Scientist: The target is a PhzF family phenazine biosynthesis protein from Actinomycetes. The site is a strand near its C-terminus, with neighbouring strands and loops, and the binder is a 94-residue minibinder.

Target: MSPDDLDPALAPEVVSTGLRYLVLPVRGDALARVRITADLTAPLAALGAEFAYLLDAAGLEGRHWNNDGVVEDVATGSGGGCAAAYLRRHDRIPDGVPTVLRQGRFAGRPSEMTVTAHGRPDDIRSVEVGGDVVLLAEGRLRELPR

Starting binder: LLGLPREFQYIDDDGDIITVEILAAPRDPRGGLIFFLRMYVNGEPKALITLRQSLTWRVYVPRSIQDPDELASLYVKGRDAAREMWERYLRAQQ

A model of the two together, with the target as the first chain:
Amino acid sequence: MSPDDLDPALAPEVVSTGLRYLVLPVRGDALARVRITADLTAPLAALGAEFAYLLDAAGLEGRHWNNDGVVEDVATGSGGGCAAAYLRRHDRIPDGVPTVLRQGRFAGRPSEMTVTAHGRPDDIRSVEVGGDVVLLAEGRLRELPR
Amino acid sequence: LLGLPREFQYIDDDGDIITVEILAAPRDPRGGLIFFLRMYVNGEPKALITLRQSLTWRVYVPRSIQDPDELASLYVKGRDAAREMWERYLRAQQ
């Protein structure tokens, strides 16, 4: 992964909701390009993390592989929870509002995780992860006279 | 909130009462404004909607809703709710 793929406004951070994830914010256009080319277990352990979770913070989309990069997860609940805590800490999602985090479209199975983080950015009290909604539709508005 | 009430209501083309609750509207310095919305149809919560300053909208419905006619209706209602949100936002900025 190139340094240019990283989100310049957001620092990587280890977050735990039970499992420790290095949340690694990336530019949205980099999410499709990122590949794991070497086993990450030792480098992650040196940072105090067990796994890495790639996050397009603006797009509310994540990506996760096992540490050797061989298997990509479709929906990583523990990673999604860490991403939600990260987003809340950085004031990118509101307190107590269900937010949909997408994952898995690059593994051919687009999935939706509903994440809710409770608390202030400096005092997150809890995180909830569910899968009780699905994407029905998306599009882009355009100006139309009628 | 951005010069807007926390919710707004209208009657759509089907005669249904649509309520759009503005749950939050944070600014992302790189992605711009994001509206987090909940849409109600005749008082019942039916969808979560995001609308971005790029004019990209997404409509999420409960997994339990499987009736194709209801899903088609929610697609149209959700898209229209996002348009209503954006138009009201633009008017509030004048």

Colleague: Every structure and binding change here comes from computation, not measurement. In the starting model, binder strand 5 pairs through backbone hydrogen bonds with the target from V134 to L141.

Scientist: What does the first step, R52F/R63F, do?

Colleague: Predicted binding is essentially unchanged, so the start remains the running best. Binder R52, in strand 4, and R63, in a loop, lose hydrogen bonds to the backbone of target A58 and G131, respectively. F52 only grazes the target, while F63 keeps the backbone bond to target D132 and packs against it, perhaps offsetting the losses.

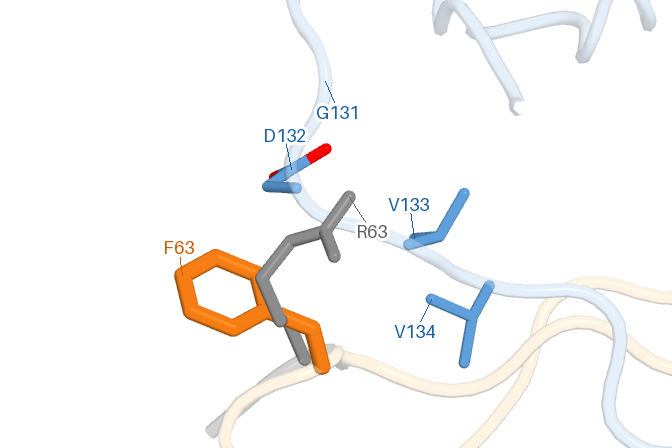
Binder R63F beside target G131 to V134, with the old side chain gray, the new one orange and target residues blue. The close-ups each come from a single predicted structure, whose polar contacts are dashed; only those that persist from model to model count as bonds in the text.

Scientist: And S54M/R63N, in the loops flanking strand 5?

Colleague: Predicted affinity decreases sharply. Binder S54 and R63 bond to target R140 and D132 at opposite ends of the paired strand. The variant cannot be placed reliably, so the cause is unclear.

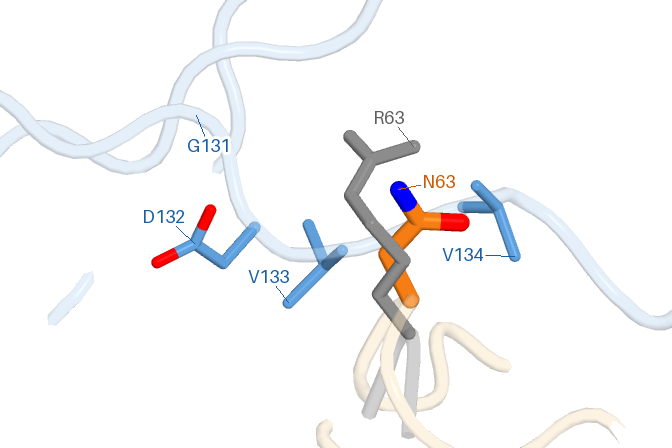
Binder R63N beside target G131 to V134.

Scientist: What about F36M/A82L?

Colleague: Computed binding goes down, with no dependable model of the complex. Binder F36, in strand 3, sits against target L60, P94 and T99, whereas helix residue A82 hardly reaches target L141. Losing the ring is a plausible cause, though not isolated.

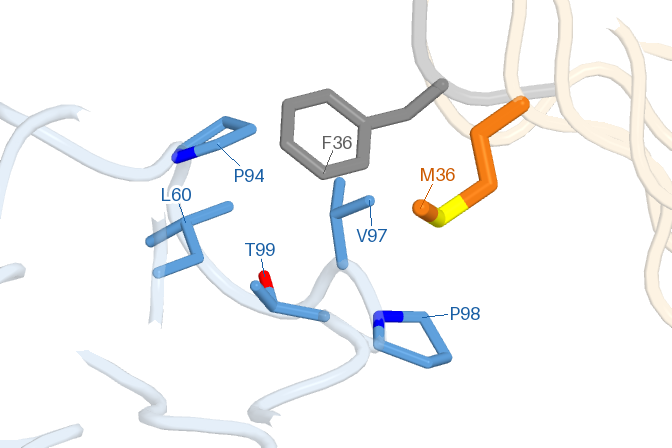
Binder F36M with target L60, P94 and T99.

Scientist: How does R58N/Y60M/Y75K fare?

Colleague: Predicted affinity increases, making this the running best. In strand 5, N58 gives up a salt bridge to target E138 but removes a positive charge near target R102. M60 keeps tyrosine's contacts with target V100 and V133 to L135, trading E112 for P98. In the helix, K75 still lies on target L136 and A137. Less repulsion or a more adaptable hydrophobic side chain could explain the gain.

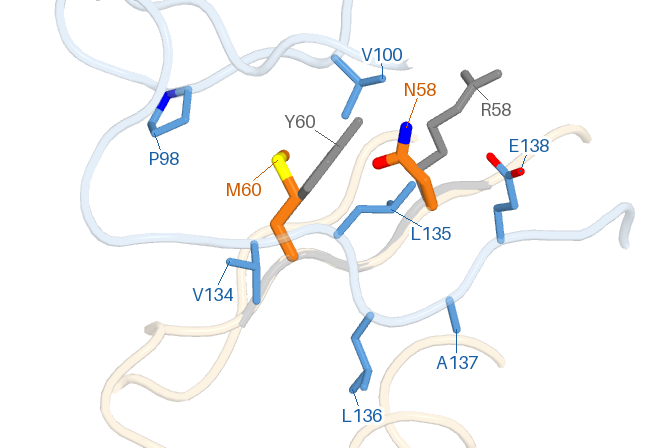
Binder Y60M and R58N near target P98, V100, L135 and E138, with the old binder laid onto the new pose.

Scientist: What follows from R79L/R83L in the helix?

Colleague: Computed binding stays level, and the mutations are not kept. Binder L83 removes a like charge near target R146 and adds packing against L144, while position 79 still just brushes target L141. The contacts don't explain why this brings no gain.

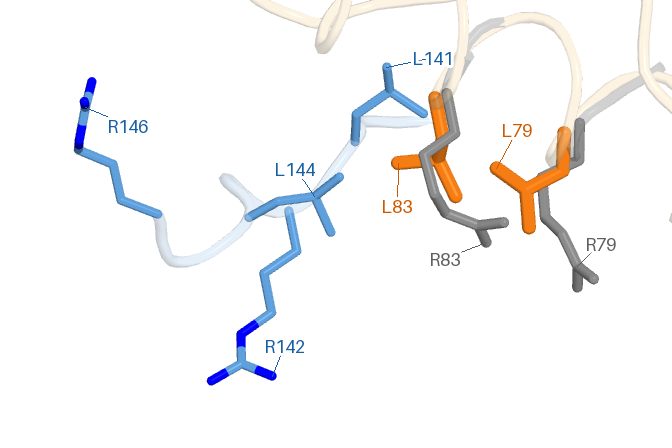
Binder R83L and R79L with target L141, L144 and R146.

Scientist: And R30E/M60K/R79A?

Colleague: Predicted binding is greatly reduced, and the binder's placement becomes uncertain. Binder loop residue R30 lies near the like-charged target R27, and R79 contributes little contact. I suspect M60K, which would put a charge among the target's valines and leucine, but the three effects cannot be separated.

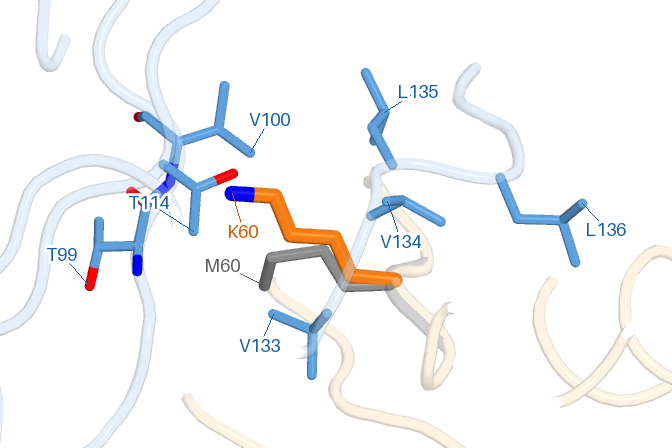
Binder M60K near target V100, V133 and L135, with the variant laid onto the earlier design's pose.

Scientist: What happens with A24L/E87W?

Colleague: It is predicted to bind more tightly and becomes the running best. In strand 2, A24 touches only target P94, while leucine also reaches D91 and I93. In the helix, W87 exchanges a salt bridge with target R146 for packing against P145. Both plausibly bury more nonpolar surface.

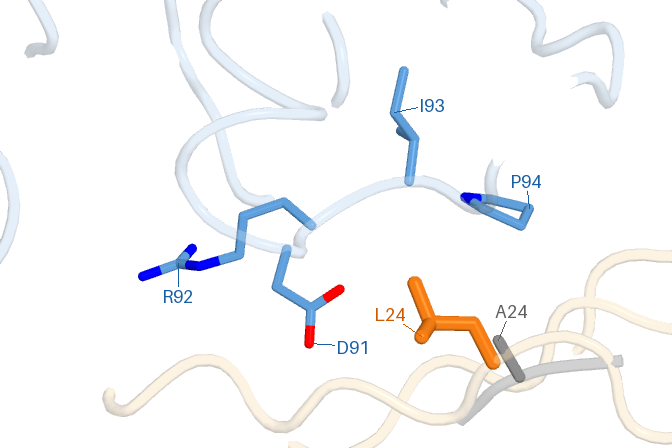
Binder A24L against target D91 to P94.

Scientist: How about L23I/I34L, in strands 2 and 3?

Colleague: Computed binding goes down steeply. Binder I23 keeps target P94 but loses V97, and position 34 loses its faint contact with target A58. Binder P26 and D28 also come off target R92 and A58, suggesting that altered branching shifts the loop between these strands.

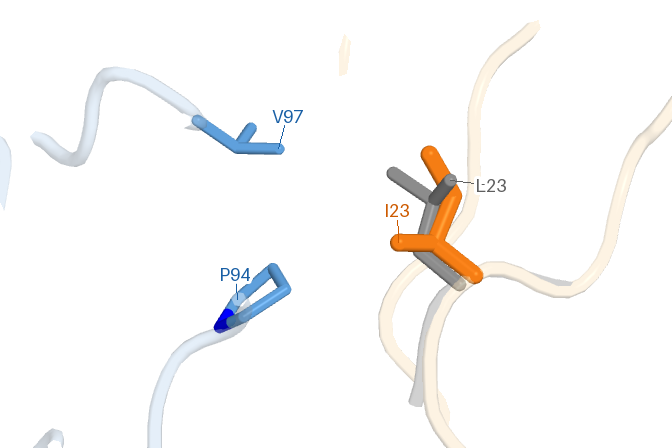
Binder L23I with target P94 and V97.

Scientist: What does D28F/R52F do?

Colleague: Predicted binding is improved, and both mutations carry forward. Binder loop residue D28 sits near another acid, target D7; phenylalanine removes that pairing and covers target A57, A58 and R92. F52 replaces a hydrogen bond to the target backbone with packing on G59 and L60. Flat rings seem to suit this loop of small residues, although R52F brings no net gain in its earlier pairing with R63F.

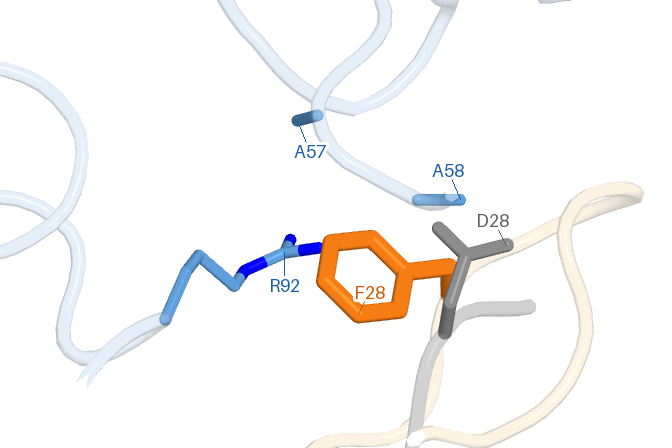
Binder D28F with target A57, A58 and R92.

Scientist: And P26A/F52I/K75F?

Colleague: That is expected to reduce affinity severely. In the running best, binder P26 rests on target R92, F52 on G59 and L60, and K75 on L136 and A137. Without a trustworthy structure for the variant, I can't say which change matters.

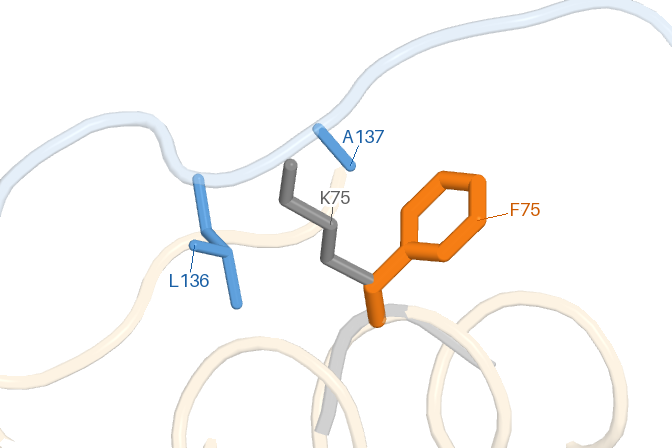
Binder K75F beside target L136 and A137, with the variant laid onto the earlier design's pose.

Scientist: What comes of T50A/L90Q?

Colleague: Predicted affinity decreases markedly. Binder helix residue L90 packs against target L144, which polar glutamine no longer holds, and position 50 in strand 4 loses its light touch on target L60. Binder P26 and F28 lose contacts too, so the effect appears to spread.

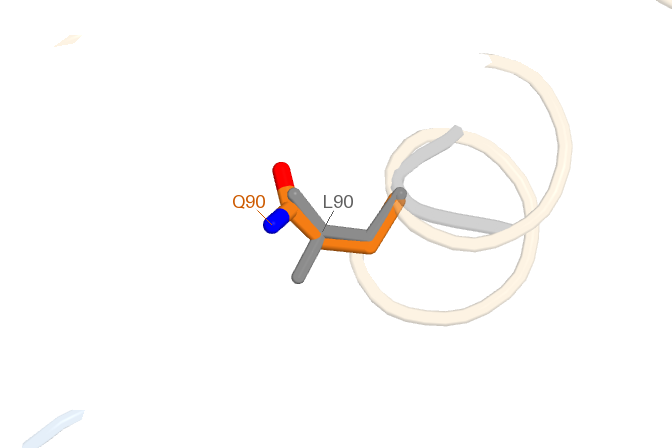
Binder L90Q, with the old binder laid onto the new pose and no target residue close enough to draw.

Scientist: What about L24I/L71Y?

Colleague: The variant is predicted to bind far more weakly, and no reliable arrangement emerges. Binder L24 fits against target R92 to P94, and helix residue L71 against target L136. Branching nearer the backbone, or a bulkier ring, may spoil those fits.

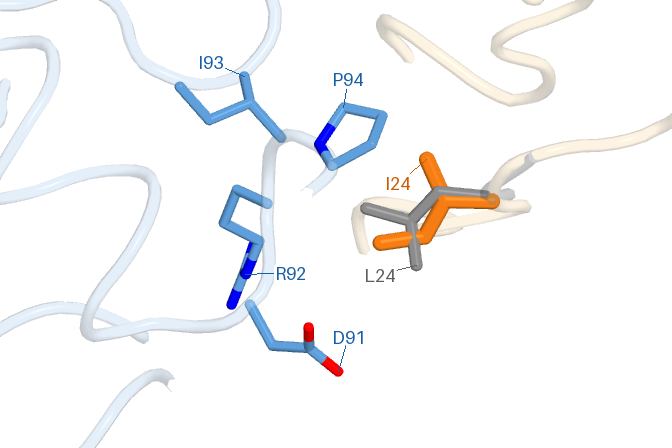
Binder L24I beside target D91 to P94.

Scientist: How does F36Y/F52V turn out?

Colleague: Predicted binding is reduced. Binder Y36 gains a hydrogen bond to the backbone of target R92 but loses T99. The smaller V52 leaves target G59 and L60 and merely skims A58. The new bond apparently doesn't repay the lost packing.

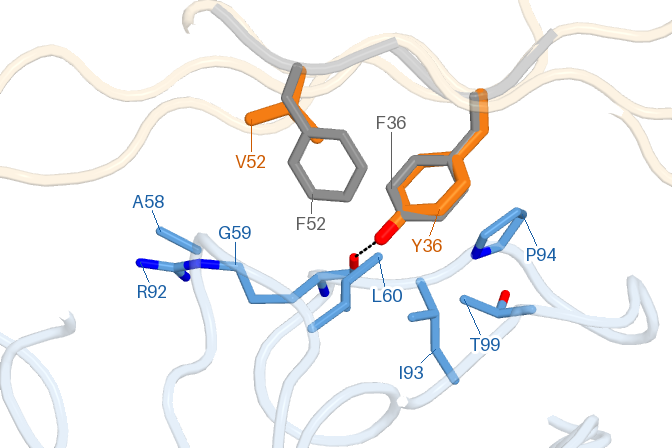
Binder F36Y and F52V with target A58 to L60, R92 to P94, and T99.

Scientist: And F52R/W57Y?

Colleague: Computed binding goes down. Binder R52 recovers its hydrogen bond to target A58 but loses L60. In strand 5, Y57 keeps the backbone bond to target G139 but no longer covers A137 and E138. Reduced coverage at either spot could be responsible.

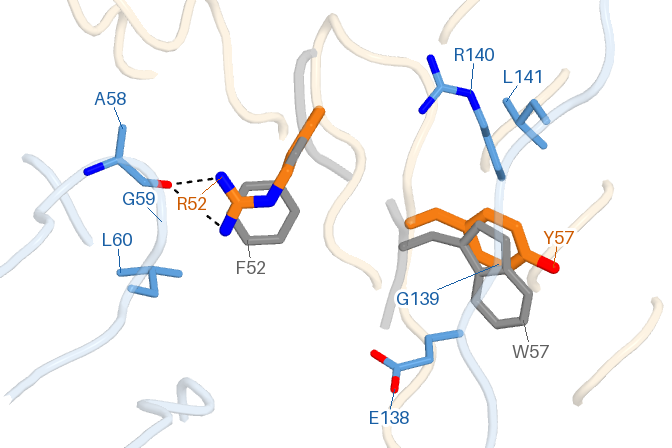
Binder W57Y and F52R with target A58 to L60 and E138 to L141.

Scientist: What is the result of F28D/M60Y/R63A?

Colleague: There is a large decrease in predicted affinity. Binder D28 makes no lasting contact, and Y60 lacks methionine's reach to target P98 and T99. A63 keeps the backbone bond to target D132 but loses arginine's packing and its bond to G131. Strand pairing alone seems insufficient.

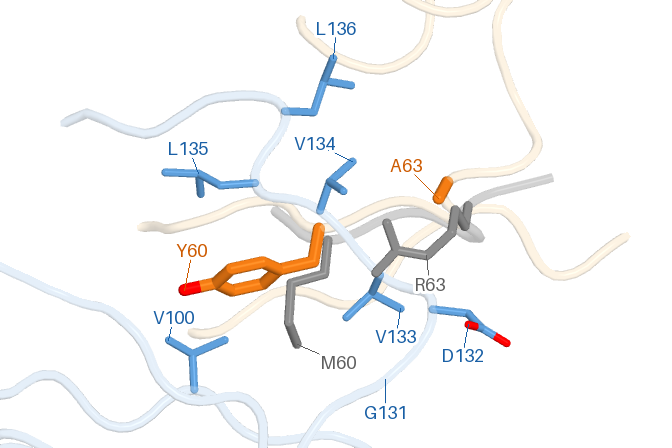
Binder M60Y and R63A with target V100 and G131 to L136.

Scientist: How about S54N/R79N/A82V?

Colleague: Predicted binding is much reduced. Binder N54 loses the hydrogen bond to target R140, and N79 has no stable contact. V82 gains packing on target L141, but binder P26 and F28 lose contacts across the interface, perhaps because the whole binder shifts.

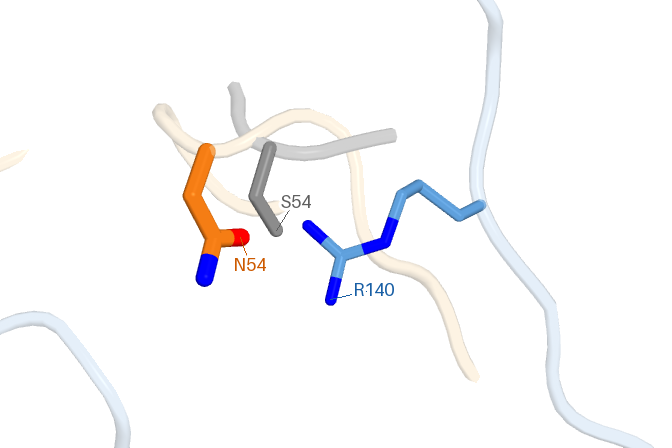
Binder S54N beside target R140.

Scientist: And L23D/L24I/L55M?

Colleague: This step is expected to reduce affinity greatly. Binder D23 touches target P94 instead of V97, and I24 loses its hold on target R92 to P94. In strand 5, M55 keeps both the backbone bond and the packing with target L141, which points toward the strand 2 mutations.

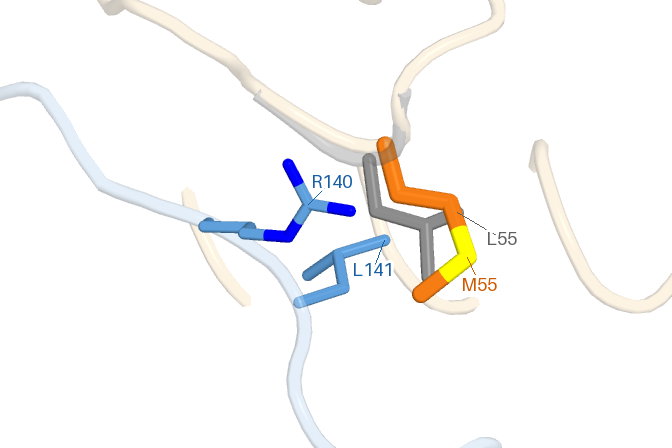
Binder L55M with target R140 and L141.

Scientist: Which design is best overall?

Colleague: The one carrying A24L/D28F/R52F/R58N/Y60M/Y75K/E87W. It is predicted to bind far more tightly than the start, with a confidently modelled interface.

Final binder: LLGLPREFQYIDDDGDIITVEILLAPRFPRGGLIFFLRMYVNGEPKALITLFQSLTWNVMVPRSIQDPDELASLKVKGRDAAREMWWRYLRAQQ

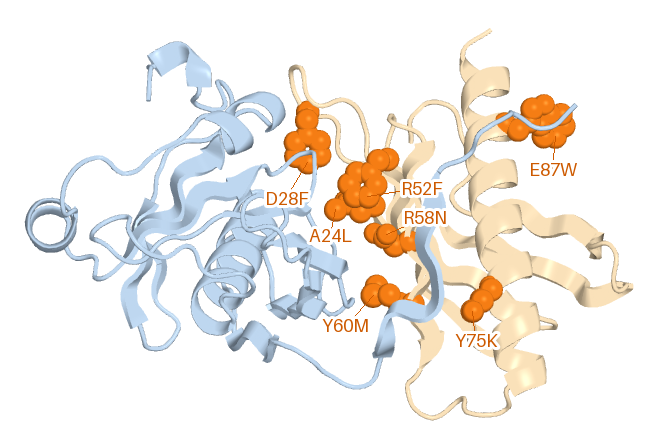
The whole final complex, with the target pale blue, the binder pale orange and side chains that differ from the start as orange spheres.

Scientist: So what does this target want from a binder?

Colleague: The predictions favor a paired strand surrounded by hydrophobic packing. Binder L55, W57, V59, V61 and R63 supply backbone bonds along target D132 to L141, with S54 bonding at one end. The favored side chains there are a broad ring at 57, neutral asparagine at 58, flexible methionine at 60 and something large at 63.

Beside that strand, the predictions favor binder phenylalanines at 28, 36 and 52 around target A57 to L60, and leucines at 23 and 24 against target R92 to V97. On the helix, binder L71 and K75 cover target L136, while W87 and L90 cover target L144 to R146.

They disfavor charge at binder 23, 28 or 60, isoleucine at 23 or 24, smaller replacements for the interface rings, and polar glutamine at 90. Because every step combines mutations, each single-position preference remains an inference.